The target was the transcriptional coactivator p15 (PC4) C-terminal domain-containing protein from Clostridia.

Target sequence, whose residues carry no prefix: MVVKNGEITKTFGVISEGKWNKEVNLISWNGRKEQIDIRGWNDTHTECAKGVVLSLEEAKALRDILNGMEL

Starting antibody Fv, with heavy (H:) and light (L:) chains each numbered sequentially: VH: QVQLQQPGTDLVKPGASVKLSCKASGYTFTDYKTHWVKQRPGQGLEWIGNIYPGDGDTNQNEKFKNKATLTVDKSSSTAYMHLSSLTSEDSAVYYCAIRNNQTLYWGQGTTLTVSS VL: DIVMTQSQKFMSTSVGDRVSVTCKASQNVFNMVAWYQQKPGQSPKALIYSASKRHSGVPDRFTGSGSGTDFTLTISDVQSEDLTEYFCEQNFLGPVTFGGGTKLEIK

The predicted pose of the binder on its target:
């Protein structure tokens, strides 16, 4: 389900340009404090796929996990 | 190792049509949108549109909706752009490109000349 | 459509100088700006993505800065091979749009 009550407040980068453009951003959902968000977006940022919201601590844990992987 | 191979030149007459090709290798063709960009001398770069090869879905610049049609052939990993009703304003270099893992890769471009 | 404006079509500089190429977006594009170098007869080469991150293999004399609407590509210690053309691009709000280009020339 696409969620329409989000405001991108900062963009960090694009992971890939697949069917959706997978992005890492700060998003304020429903007027709440902005959080780190990973999800796909269309080219106009008017529709998005389901994604995950990360606290700062969760994002740090994800960074550490990814850095430990053999990529 | 990503490669986007385009023919170097094509010469066509006004009023005709042309189908430009972009053969991809070194990545999974169906996973990434293929973009097309037009460049005329002195006019800079104009984005034409993109196509997702996985399902053929396209996004196009409104300026080019009646000029360009984007398709793919998944079996040959080749993207195509069909340009119709050619005029001298269609003489340009046409690039295909993809964004793969935060890096943007461009083909070498096809120089299209529309001349009587 | 978002208009990307490079107000200087030509800029004169000398080898060893520091030069800054500017690009202004007609509305907020956050950091979703890239910079390209294009030498005559060649396809564009990516220099900067996400406004400030250097593409692989790009010399560190190229730096990008800015966010929102005002963006700058800075070349420190200009080399003779840098005397060519530079374009900005926004990819936040489709259609993708490019700046008109800035050509660096020898002073």

All the structures and binding outcomes described here came from computation, and none was measured.

The first design made one change in CDR-H1, H:Y32I, where the tyrosine had only grazed target S16 and E17. This was predicted to improve affinity for the target. The isoleucine still brushed E17, and across the interface L:F92 gained contact with T11, but so little changed that the contacts did not explain the gain. H:Y32I became part of the parent sequence, the best design to that point.

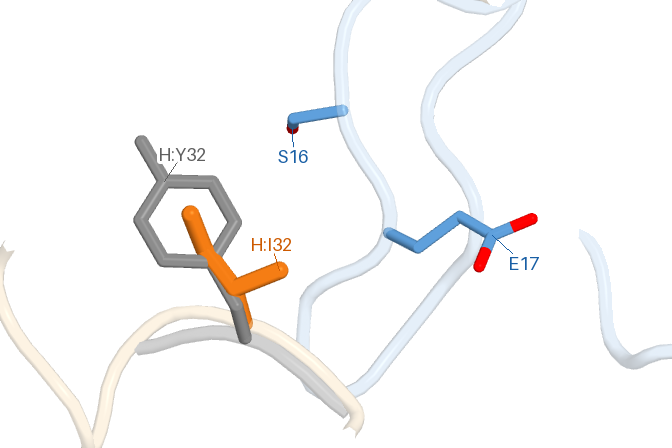
H:Y32I beside target S16 and E17, with the old side chain in gray, the new one in orange and the target residues in blue. Throughout, dashed lines are the polar contacts of just the one model drawn; a bond that most other predictions lack is treated as absent in the text.

The next design combined H:D55Q, H:R99Y and L:N91S. H:D55 in CDR-H2 had formed a salt bridge with K19, H:R99 in CDR-H3 had formed one with E17, and L:N91 in CDR-L3 had lain at the fringe of V14 and E17. In the model, these changes left the antibody a much weaker binder. The glutamine hydrogen-bonded to K19, the tyrosine rested against E17, and the serine made no lasting contact. Replacing charged pairs with neutral contacts was the likely cost, though no single change could be blamed. The parent sequence was kept.

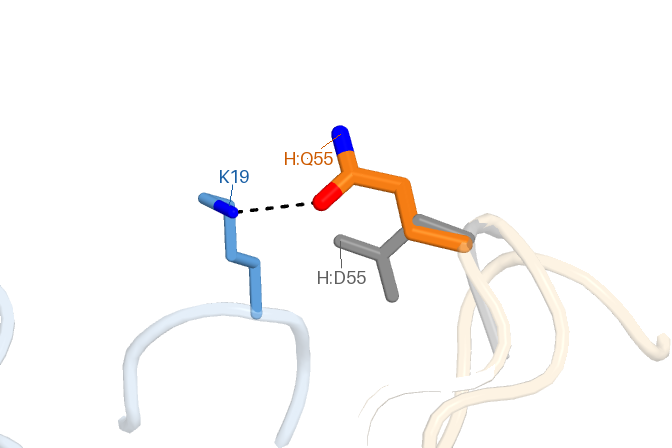
H:D55Q and target K19.

H:Y52H altered the CDR-H2 ring that lay against the target loop at G18 and K19. Taken on its own, it appeared to disfavor binding strongly in the prediction, and was dropped. Histidine touched the same residues, but H:K33 exchanged its backbone hydrogen bond with E17 for a bond to the G18 backbone, and H:D55 lost its packing against K19. The smaller, more polar ring may have supported this loop less well, disturbing the neighboring contacts.

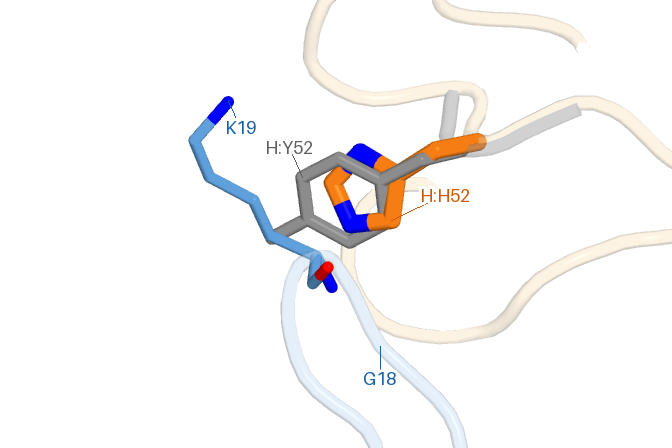
H:Y52H with target G18 and K19.

Farther along CDR-H2, H:N59S shortened a side chain that had hydrogen-bonded to D43. For this variant, predicted binding persisted essentially unchanged. Serine hardly reached D43, so the bond seemed dispensable, perhaps because H:K33 and H:N50 also engaged that carboxylate. The parent sequence retained its asparagine.

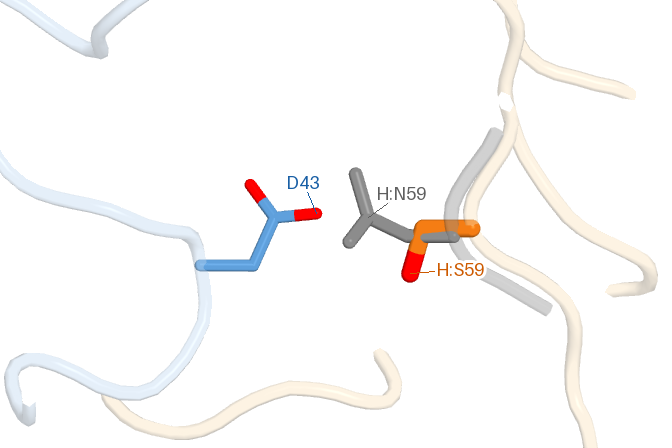
H:N59S next to target D43.

H:D57E, H:R99Q and L:M32F were then tried together. H:D57 had paired with K19 and H:R99 with E17, while L:M32 in CDR-L1 had rested on T11 and H45. With these changes, affinity was expected to decrease sharply. The glutamate kept the K19 salt bridge but came near the like-charged E47, and the phenylalanine added contact with E23. The glutamine offered E17 a neutral hydrogen bond, and although the CDR-H3 backbone also bonded to E17, the bonds from H:K33 and H:H35 disappeared. Disruption around E17 and charge repulsion were both plausible causes, and the set was discarded.

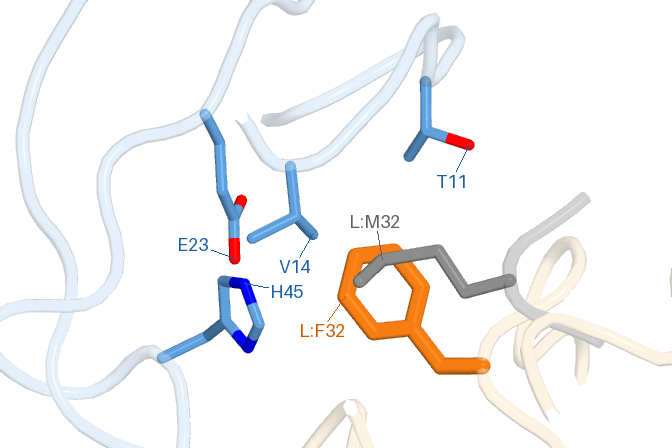
L:M32F among target T11, V14, E23 and H45.

A light-chain design brought together L:F30I, L:F92Y and L:G94A. L:F30 had covered the target strand from I8 to T11. In CDR-L3, L:F92 had touched M1, T11 and H45, with a backbone hydrogen bond to H45, and L:G94 had bonded backbone to backbone with D43. The combination was predicted to improve affinity. The tyrosine added a hydrogen bond to the M1 backbone, and the alanine packed against D43 while preserving the main-chain bond. The isoleucine touched only T9, but L:N31 now reached K10 and L:M32 reached I8, although L:N31 lost some hydrogen bonding to T11. The light chain may have settled more comfortably against the target, but the credit could not be divided. All three changes entered the parent sequence.

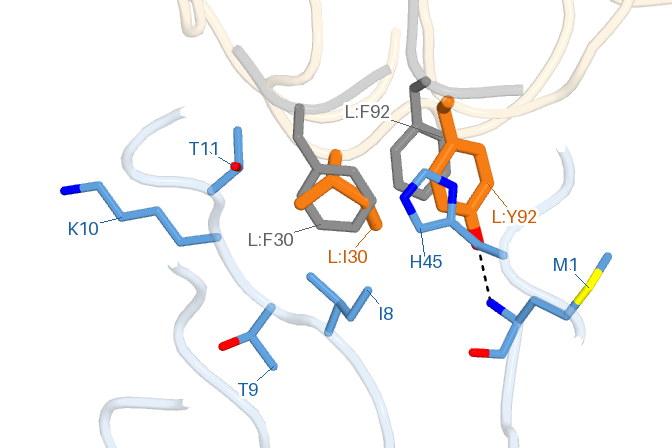
L:F92Y and L:F30I with target M1, I8 to T11 and H45.

Next came H:N50Y, H:R99I and L:S50G. H:N50 had hydrogen-bonded to D43, H:R99 had lain against V14 while pairing with E17, and L:S50 in CDR-L2 had skimmed T11, F12 and G13. The changes left the antibody a weaker binder by prediction, and were not kept. The tyrosine still bonded to D43 and the glycine only brushed T11. The isoleucine preserved the packing on V14 and E17 but could not pair with the carboxylate, a likely contributor to the loss, and H:Q102 came off G13.

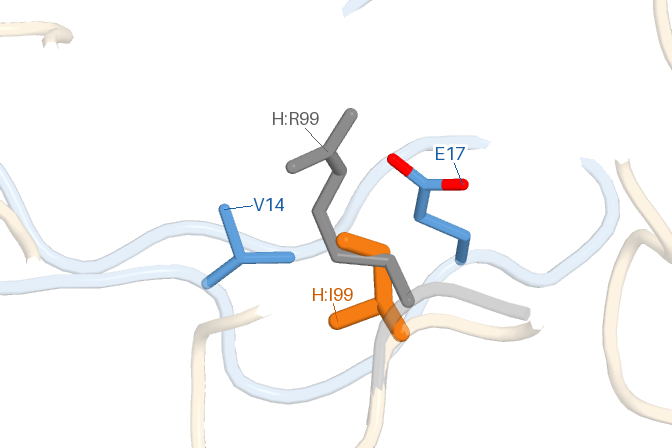
H:R99I against target V14 and E17.

Another design joined H:Y52D, H:R99L and L:N31S. The tyrosine had supported G18 and K19, the arginine had bridged to E17, and L:N31 had packed on K10 and T11 while bonding to the T11 backbone. Taken together, they appeared to disfavor binding heavily in the model. The aspartate scarcely met the loop, the leucine kept the packing without the salt bridge, and the serine retained only the hydrogen bond. A negative charge near K19 apparently did not make up for these combined losses, and the parent sequence stood.

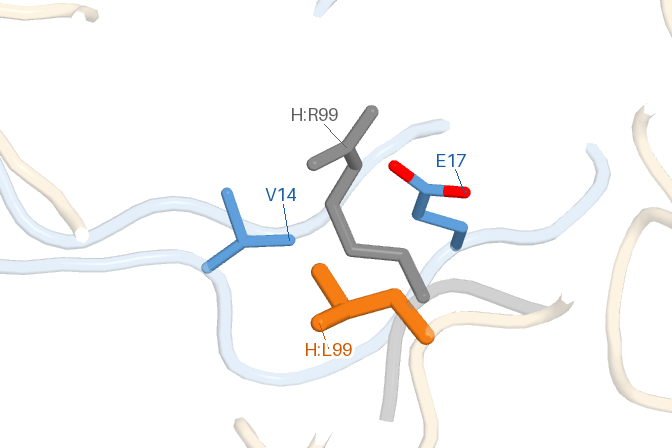
H:R99L against target V14 and E17.

H:K33A, H:H35K and L:M32Q followed. In CDR-H1, H:K33 had contacted E17, hydrogen-bonded to N21 and formed a salt bridge with D43, while H:H35 had bonded to E17. L:M32 had nestled among I8, T11 and H45. For this variant, computed binding deteriorated greatly. The alanine kept only the backbone bond to E17, H:N50 let go of D43, and the glutamine touched only T11. The new lysine did form a salt bridge with E17, but this probably could not offset the losses at D43, N21 and the methionine's site. None of the changes was adopted.

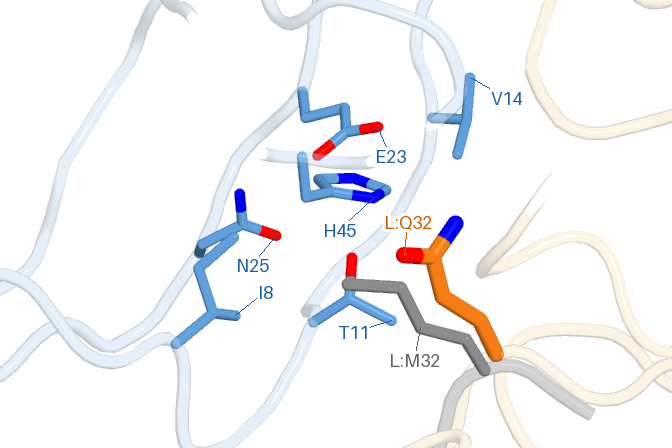
L:M32Q with target I8, T11, V14, E23, N25 and H45.

L:L93F enlarged a CDR-L3 residue that had leaned on T44. With this change, affinity was expected to stay about where it was. The ring kept T44 and reached M1 as well, suggesting that there was room here but little reward for filling it. Leucine stayed in the parent sequence.

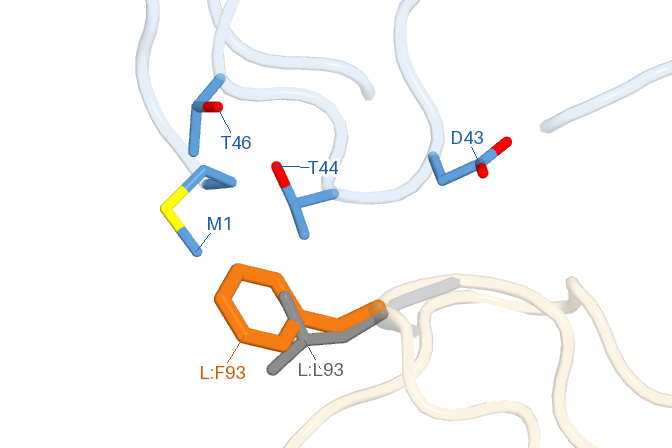
L:L93F near target M1, D43, T44 and T46.

H:I32Y, L:I30F and L:Y92F restored three starting residues while leaving L:A94 in place. H:I32 had grazed E17, L:I30 had touched T9, and L:Y92 had engaged H45 and the M1 backbone. The reversions were predicted to weaken affinity and were set aside. H:Y32 remained peripheral, L:F30 again covered I8 to T11, and L:N31 recovered its hydrogen bonds. However, the bond to M1 was lost, along with the contacts of L:N31 with K10 and L:M32 with I8. The alanine alone evidently could not sustain the parent's advantage, although which reversion mattered remained open.

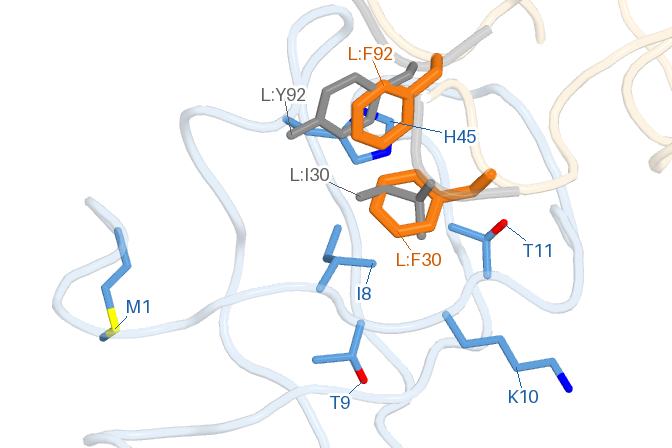
L:I30F and L:Y92F with target M1, I8 to T11 and H45.

L:Y92I removed the ring that had packed on H45 and the hydroxyl that had reached the M1 backbone. In the model, it left the antibody about as good a binder. The isoleucine packed on M1 and kept the backbone bond to H45, while L:I30 gained I8 and L:S50 gained T11. Either the tyrosine's contacts mattered little or the new packing compensated. The parent sequence was unchanged.

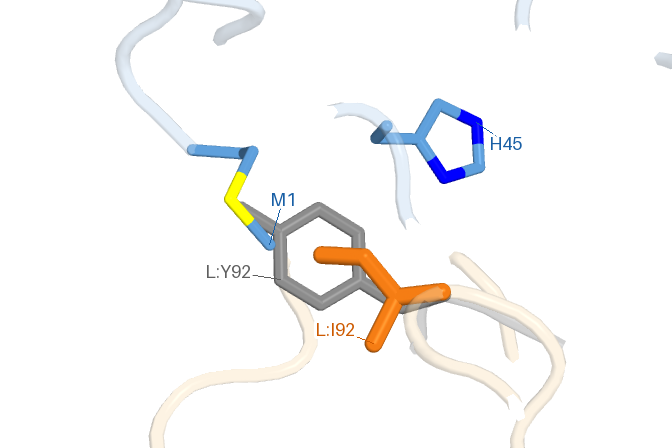
L:Y92I with target M1 and H45.

L:Y92L replaced the same tyrosine, with its contacts to M1 and H45, by leucine. Taken on its own, it appeared to be neutral for predicted binding, and it was not carried forward. The leucine packed on H45 and kept the backbone bond, and L:I30 again reached I8. This further suggested that neither an aromatic ring nor the bond to M1 was required.

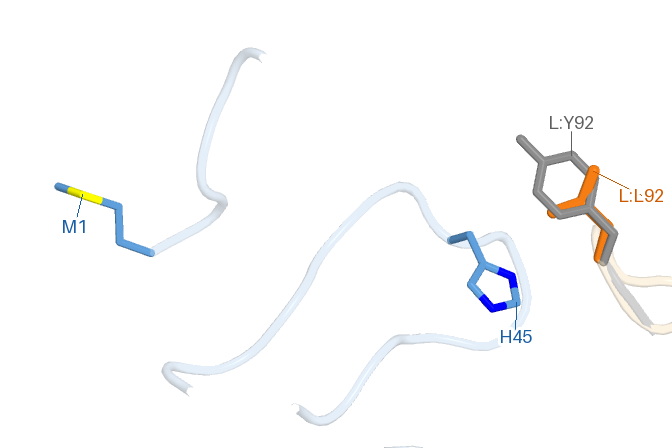
L:Y92L with target M1 and H45.

L:L93M put a more flexible side chain where leucine had met T44. For this variant, modelled binding held roughly steady. Like phenylalanine, methionine added M1 to the T44 contact without evident benefit, so the position seemed tolerant of different hydrophobic shapes. Leucine was again retained.

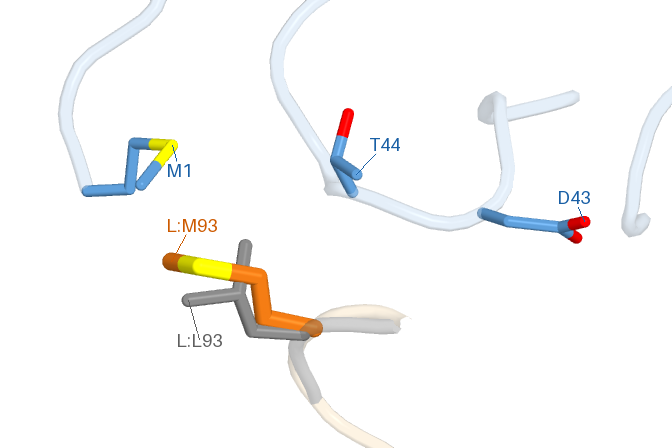
L:L93M near target M1, D43 and T44.

H:Y52G stripped away the side chain lying against G18 and K19. With this change, affinity was expected to decrease. Glycine made no stable contact, H:D55 no longer packed on K19, and H:D57 lost its salt bridge to it. The tyrosine therefore probably helped position K19 for the aspartates, and it stayed in the parent sequence.

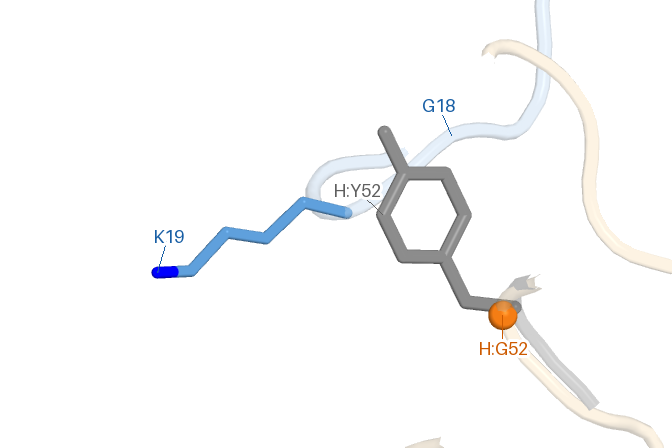
H:Y52G with target G18 and K19.

H:Y52Q, L:S50M and L:Y92R changed the tyrosine on G18 and K19, the serine skimming T11 to G13, and the tyrosine at M1 and H45. This set was predicted to weaken affinity severely and was rejected. The glutamine touched only G18, and the same aspartate contacts with K19 vanished as with glycine. The methionine packed on T11 and F12, but L:N31 lost its packing on T11, and the arginine kept only the backbone bond to H45. Losing H:Y52 probably contributed, though the light-chain changes may have done so too.

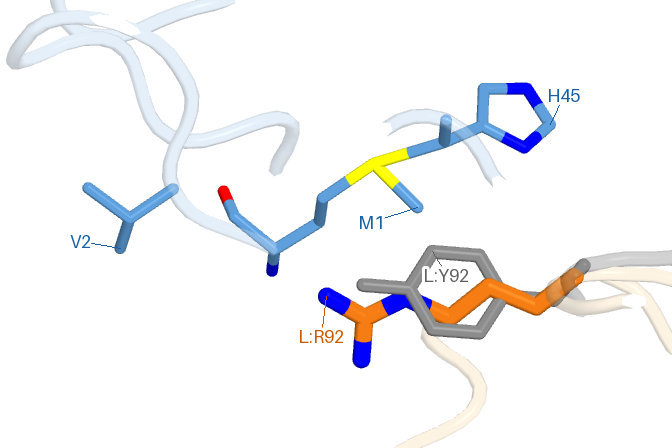
L:Y92R near target M1, V2 and H45.

The best design overall carried H:Y32I, L:F30I, L:F92Y and L:G94A. It was predicted to bind far better than the starting antibody, and its interface was modelled with confidence.

Its sequence was: VH: QVQLQQPGTDLVKPGASVKLSCKASGYTFTDIKTHWVKQRPGQGLEWIGNIYPGDGDTNQNEKFKNKATLTVDKSSSTAYMHLSSLTSEDSAVYYCAIRNNQTLYWGQGTTLTVSS VL: DIVMTQSQKFMSTSVGDRVSVTCKASQNVINMVAWYQQKPGQSPKALIYSASKRHSGVPDRFTGSGSGTDFTLTISDVQSEDLTEYFCEQNYLAPVTFGGGTKLEIK

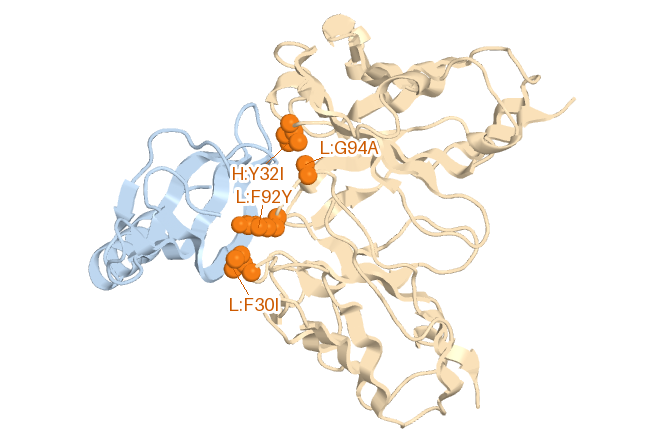
The whole final complex, with the target in pale blue, the binder in pale orange and the side chains that differ from the start as orange spheres.

The predictions favored a heavy chain that matched the target's charges: H:R99 and H:H35 at E17, H:K33 at D43 and N21, and H:D55 and H:D57 at K19. Every design that removed H:R99 or H:K33 fared worse, though always alongside other changes. The clearest single preference was for tyrosine at H:52, against G18 and K19, where even histidine did poorly. H:N59 could be shortened to serine, and the peripheral H:32 favored isoleucine over tyrosine.

On the light chain, the predictions favored the combination of L:I30 at the I8 to T11 strand, L:Y92 at H45 and a small L:A94 at D43, with L:N31 and L:M32 retained and the CDR-L3 backbone bonded to D43 and H45. L:92 and L:93 each accepted several hydrophobic side chains. The changes to avoid were those that neutralized the charged pairs or removed the ring supporting K19, even when they brought new contacts elsewhere.